Interviewer: What are the two sequences?

Designer: The target is the quercetin 2,3-dioxygenase C-terminal cupin domain-containing protein from Saccharicrinis fermentans, or possibly one domain of it: MWIYQDAWFNQGYFDKGVKINYLTHKQNNGVYLMVIEGSIQIAGEVLYKRDAIGITQAQNIQIKAQSECRLLLMETPMNW

Interviewer: And the starting design is this 70-residue minibinder: MEITRAKVENMADAFEFMAKLMAKYGGKRKGKVIVFKAEDEELQKNKEEMREALESAFKKNGYDVEIIFV

Backbone model:
Amino acid sequence: MWIYQDAWFNQGYFDKGVKINYLTHKQNNGVYLMVIEGSIQIAGEVLYKRDAIGITQAQNIQIKAQSECRLLLMETPMNW
Amino acid sequence: MEITRAKVENMADAFEFMAKLMAKYGGKRKGKVIVFKAEDEELQKNKEEMREALESAFKKNGYDVEIIFV
């Protein structure tokens, strides 16, 4: 019997000033974000192009577009 | 809440960053298949390339898993 684990893969494009609340699908999942273009504020950090952040032990992740931006976001299991 | 920050050159680097953190801070590795779900059309156009990059990143970090991209 195979054990399957779900993960999520998203791209987002946002205008300057847009606020996003990302809710994880499971409490213990990790969230991994890369800034492709532009800049954002997330988890008390400012991220620019070529910055990535990993966030665990959080269900609601607030992101604010500091500029027009393009983001890649992955959510994965941490307990499998 | 725990955070880790890094510089990444490209999407494959971002996948490896993710896999390293999963290996360092994650629990036991019981699953054999990880199903990545994506609704974005651009991601779907490149899904085989992404599947291969994800599989490579996980294997480099000690995961013997199959990646399915849907």

Where does it sit?

Designer: The binder's first strand pairs with the target backbone from R50 to T56, and its second strand with target I3 to F9. Its first helix covers a largely hydrophobic patch including target Y32, M34, L72 and M74, while the following loop meets the target's last residue, W80. All structures and effects on binding here are computed, not measured.

Interviewer: What happens with A6F, F15V and K28E?

Designer: This variant is predicted to bind far more weakly. In the starting binder, A6 pairs with the backbone of target A52, F15 rests against target F9 and M74, and K28 bonds to the backbone of target W80. The variant cannot be placed reliably, so there are no new contacts to explain the loss.

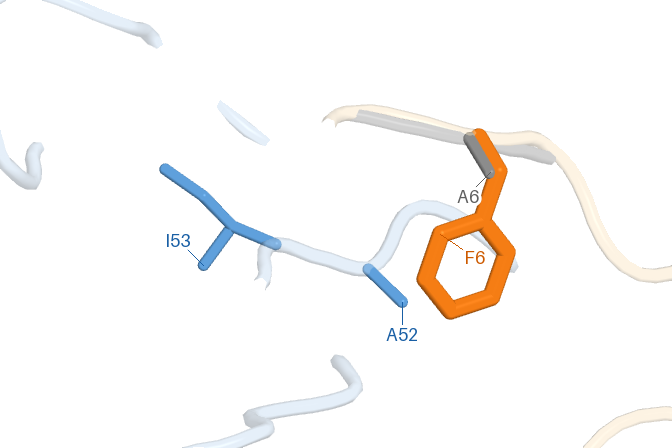
A6F beside target A52 and I53, with the old side chain gray, the new one orange and target residues blue. Dashes in these pictures mark polar contacts in a single prediction; some don't hold up in repeat predictions, and the text doesn't count them.

Interviewer: How about R5F, R29E and G31E?

Designer: The modelled interface deteriorates sharply. Phenylalanine on the first strand still touches target L47 but cannot replace R5's salt bridges to target E45 and D51. In the binder's loop, E29 only grazes target W80, and E31 loses glycine's backbone bond to it. Either region could be responsible.

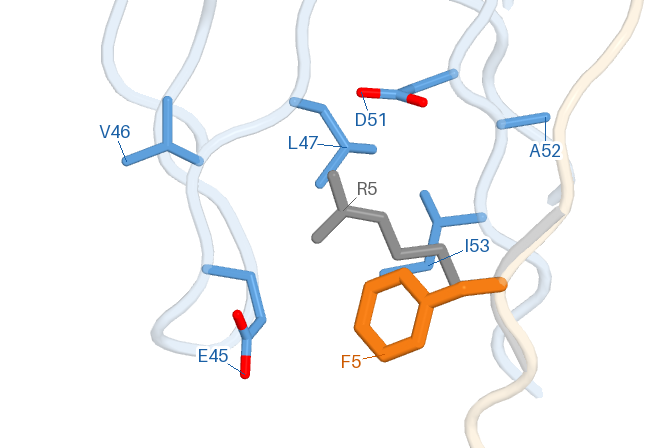
R5F among target E45, L47, D51 and I53.

Interviewer: And N10F with K37N?

Designer: It comes out far behind in the prediction, in a different pose. Binder K37, on the second strand, has a salt bridge to target D6 and backbone bonds to target A7 and F9; asparagine merely brushes target Q57. The new loop phenylalanine finds no stable partner.

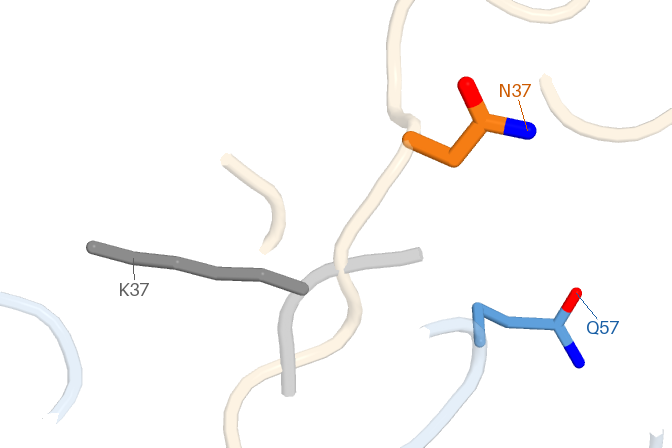
K37N near target Q57, with the old binder overlaid on the new pose.

Interviewer: What do K32V and K37H do?

Designer: Together they are predicted to improve binding, and this variant becomes the current lead. Histidine trades the salt bridge to target D6 for a hydrogen bond, keeping the backbone pairing and the packing against target W8. Valine, which generally suits strands, lies against target I3 and Q5, whereas lysine touches target W2. Neither swap can be credited alone.

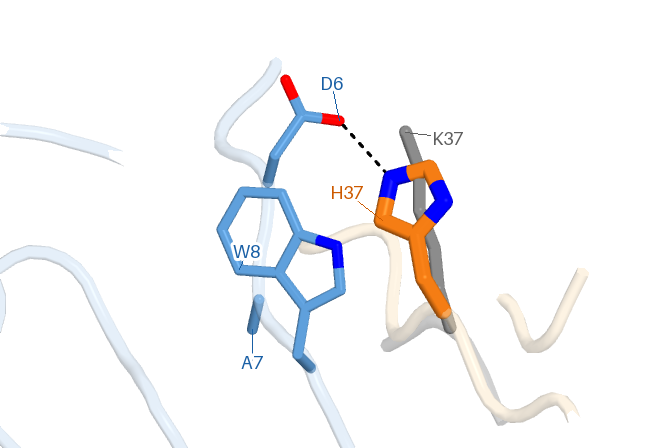
K37H beside target D6, A7 and W8.

Interviewer: What about adding M11F and E42H?

Designer: Predicted binding is about the same, so neither is kept. On the first helix, phenylalanine reaches beyond target L72 to Q11, M34 and I36. On the second, histidine remains as marginal as glutamate, and binder L43 and M50 lose contacts, perhaps offsetting the gain.

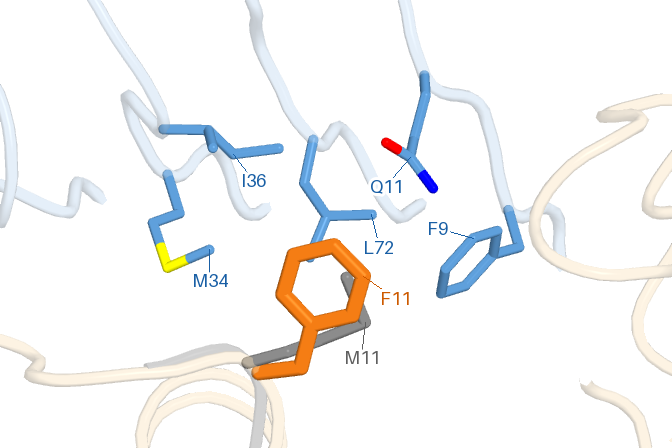
M11F among target Q11, M34, I36 and L72.

Interviewer: How do Y25K, H37Q and L43M fare?

Designer: They are predicted to impair binding severely. Lysine keeps tyrosine's contact with target M78, but glutamine loses histidine's bonds to target D6, A7 and F9. Of leucine's target partners F9, N10 and Q11, methionine retains only Q11. Disrupted pairing along the second strand is a plausible cause.

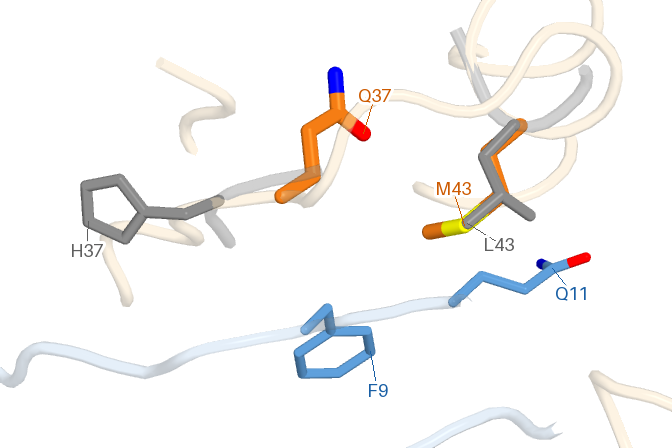
H37Q and L43M near target F9 and Q11, with the old binder overlaid on the new pose.

Interviewer: And H37L alone?

Designer: That variant is predicted to bind more weakly. Leucine touches target F9, but the contacts with target D6 and W8 disappear, and the strand pairing shifts. This suggests that position 37 helps align the strand. Polarity alone may not suffice, since the asparagine and glutamine variants also lose that pairing.

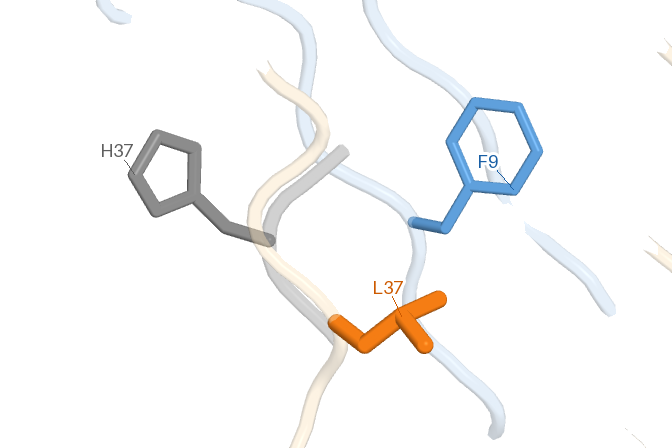
H37L near target F9, with the old binder overlaid on the new pose.

Interviewer: What comes of T4Y, V8A and A14F?

Designer: The modelled interface improves, and all three enter the current lead. On the first helix, A14 reaches only target M34, while phenylalanine spans target Y32, L33, M34, L72 and M74. Binder positions 4 and 8 keep their backbone bonds to target G54 and R50, though A8 no longer touches target A52. The ring probably fills the hydrophobic patch better, and the smaller A8 may give it room, but the swaps are not separated.

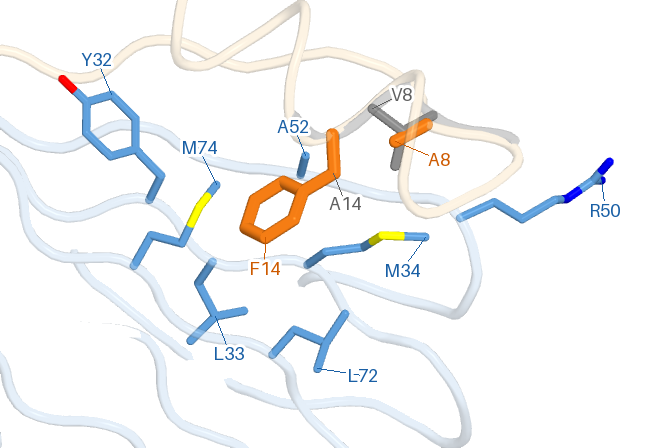
A14F and V8A among target Y32, M34, R50, A52, L72 and M74.

Interviewer: What about E2D, F17M and L54P?

Designer: They come out far behind in the prediction, with no dependable pose to interpret. In the current lead, E2 pairs with target T56, F17 covers target A52 to G54, and L54 hardly reaches target M74. Proline may break the binder's second helix, though that is only an inference.

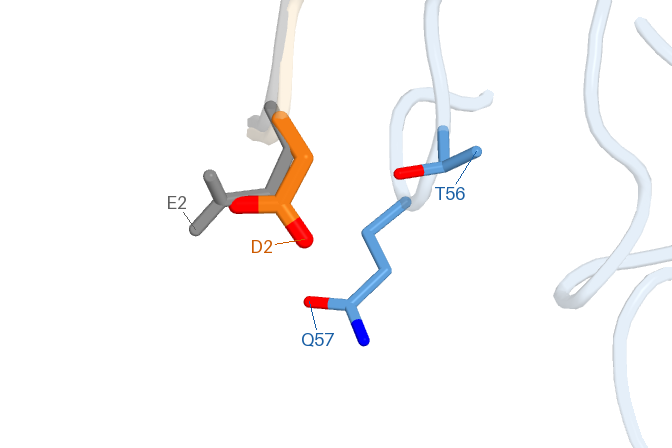
E2D beside target T56 and Q57.

Interviewer: And F17Y with L43R?

Designer: Binding is predicted to be much weaker. Tyrosine stays against target A52 and I53 and hydrogen-bonds to the backbone of G54, while arginine keeps target F9 but loses N10. Both swaps put polar groups at packing positions, where shedding water may cost more than a new bond repays.

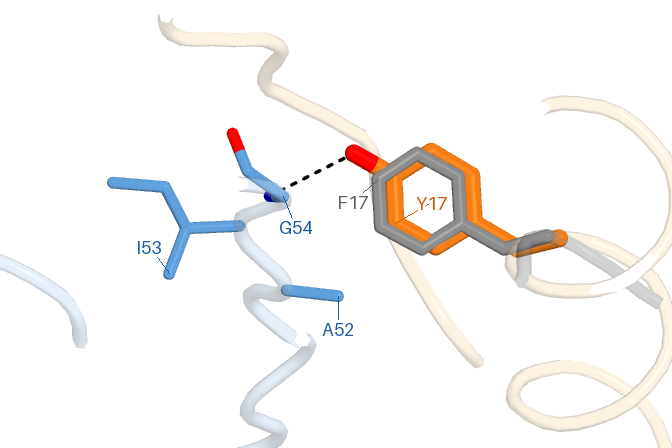
F17Y against target A52, I53 and G54.

Interviewer: What follows from E2S and V33M?

Designer: The prediction is essentially level, and the current lead stays. Serine preserves the backbone bond to target T56. Methionine preserves those to target I3 and Q5, though it loses valine's packing on target W2. Both positions appear to work mainly through their backbones.

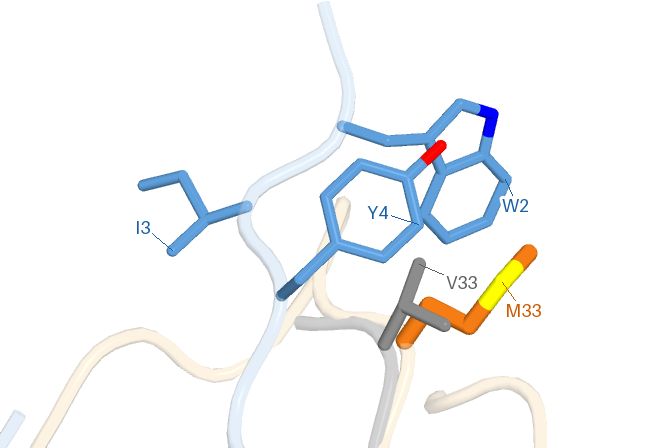
V33M beside target W2, I3 and Y4.

Interviewer: How does K7Q with M18D do?

Designer: The pair is predicted to impair binding. Glutamine gives up the first strand's K7 salt bridge to target D51. On the first helix, aspartate hydrogen-bonds to target T76 but puts a charge against target Y32 and M74, where methionine offers a nonpolar surface. Either change could contribute.

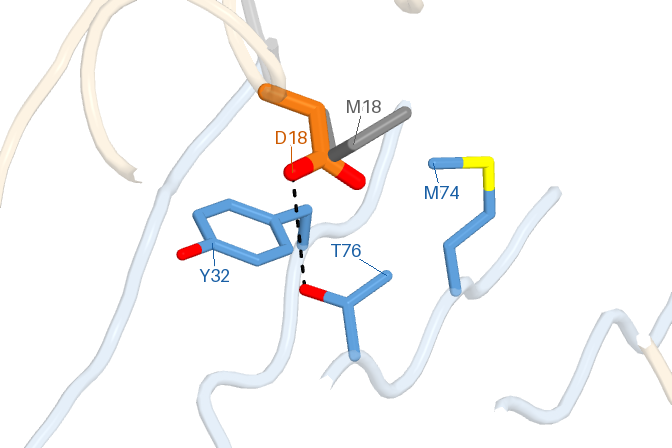
M18D among target Y32, M74 and T76.

Interviewer: And F14L with G27S?

Designer: The modelled interface deteriorates. Leucine holds on to target Y32, M34 and M74 but misses L33 and L72, consistent with that patch preferring a larger side chain. The loop changes too, however: serine bonds to the backbone of target W80 instead of M78, and binder K28 loses a bond to W80.

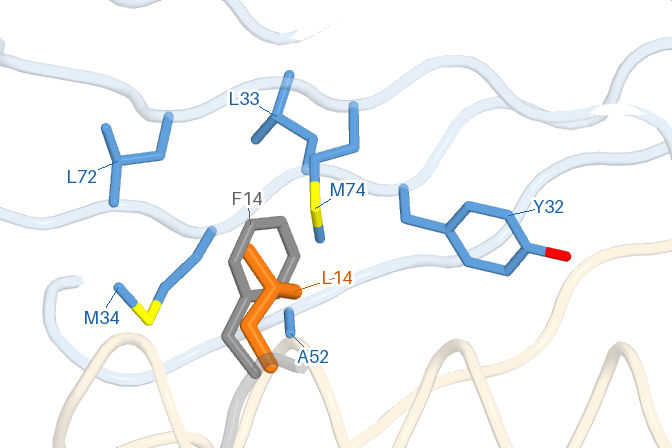
F14L among target Y32, L33, M34, L72 and M74.

Interviewer: What does M22I do alone?

Designer: This variant is predicted to bind more tightly and becomes the current lead. On the first helix, isoleucine keeps methionine's contacts with target T76 and W80 and adds M78. Binder F58 also now meets target W80. The branched, less flexible side chain may seat the target's tail more snugly.

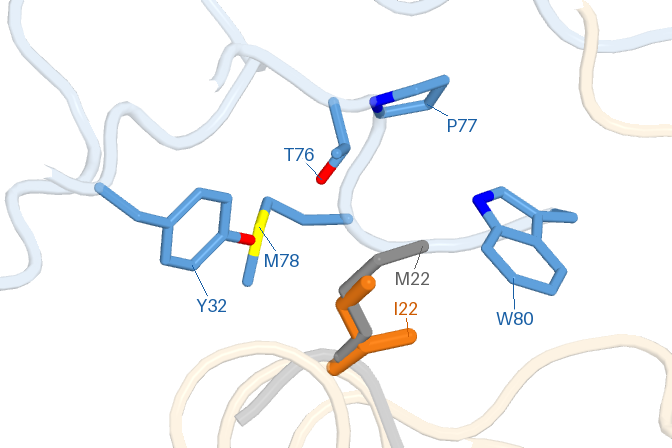
M22I beside target T76, M78 and W80.

Interviewer: What about L21I and D64E?

Designer: Predicted binding hardly moves, so neither is carried forward. Isoleucine on the first helix meets target Y32 just as leucine does. Glutamate reaches from a loop to target W2, where aspartate has no lasting contact, but binder I34 and F58 lose touch with target W80.

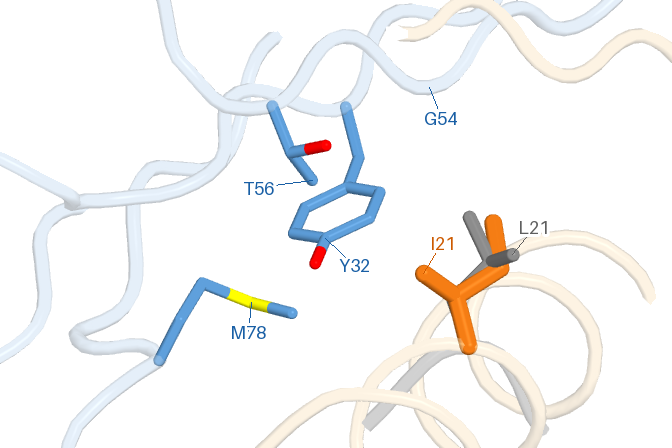
L21I near target Y32, G54, T56 and M78.

Interviewer: And A6V with I34E?

Designer: That variant falls far behind in the prediction. Valine keeps the backbone bond to target A52. Binder I34 lies against target W80, whereas glutamate sits near the negatively charged target D6 and pairs with target Q5 and A7, previously the partners of binder V35. A slipped strand and charge repulsion are likely contributors, though crowding by valine cannot be excluded.

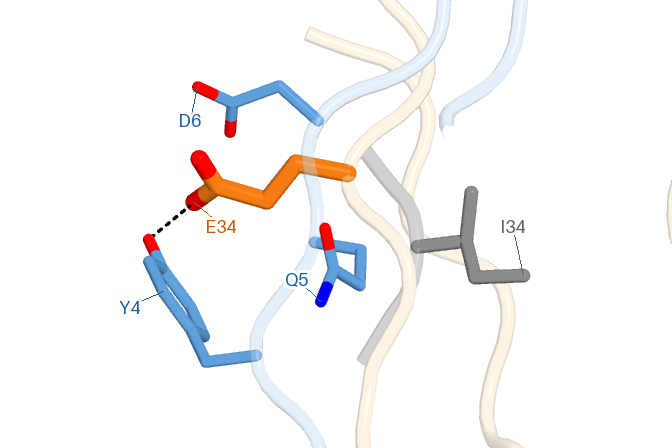
I34E near target Y4, Q5 and D6, with the old binder overlaid on the new pose.

Interviewer: Which design is best overall?

Designer: The one carrying T4Y, V8A, A14F, M22I, K32V and K37H. It is predicted to bind far more tightly than the start, with a confidently modelled interface: MEIYRAKAENMADFFEFMAKLIAKYGGKRKGVVIVFHAEDEELQKNKEEMREALESAFKKNGYDVEIIFV

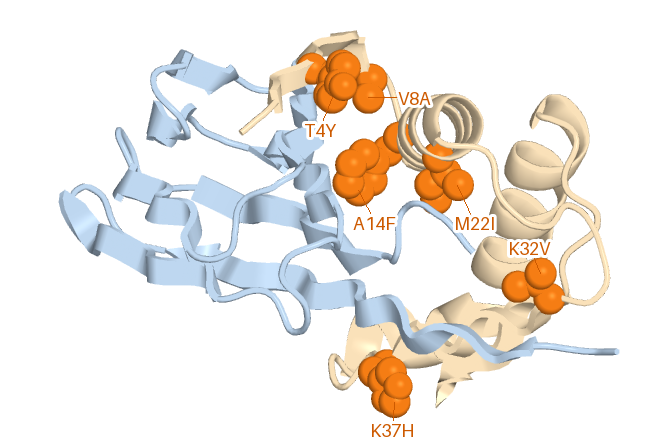
The final complex, with the target pale blue, the binder pale orange and side chains that differ from the start as orange spheres.

Interviewer: So what does this target want from a binder?

Designer: The predictions favor two strands paired with the target's backbone, plus a hydrophobic helix face. On the binder's first strand, they favor positive R5 and K7 facing target E45 and D51. On the second, they favor nonpolar I34 against target W80, and a residue at 37 that engages target D6 and W8, as histidine does in the best design and lysine in the start. On the helix, they favor a large aromatic at 14, nonpolar side chains at 15, 17 and 18, and isoleucine at 22. Only positions 22 and 37 are isolated by single swaps, so the rest is inferred from combinations.

Binder positions 2, 11, 21 and 33 appear more tolerant. The predictions disfavor variants that remove the first strand's salt bridges, put charges at packing positions 18, 34 or 43, place proline in a helix, or shift the second strand's pairing.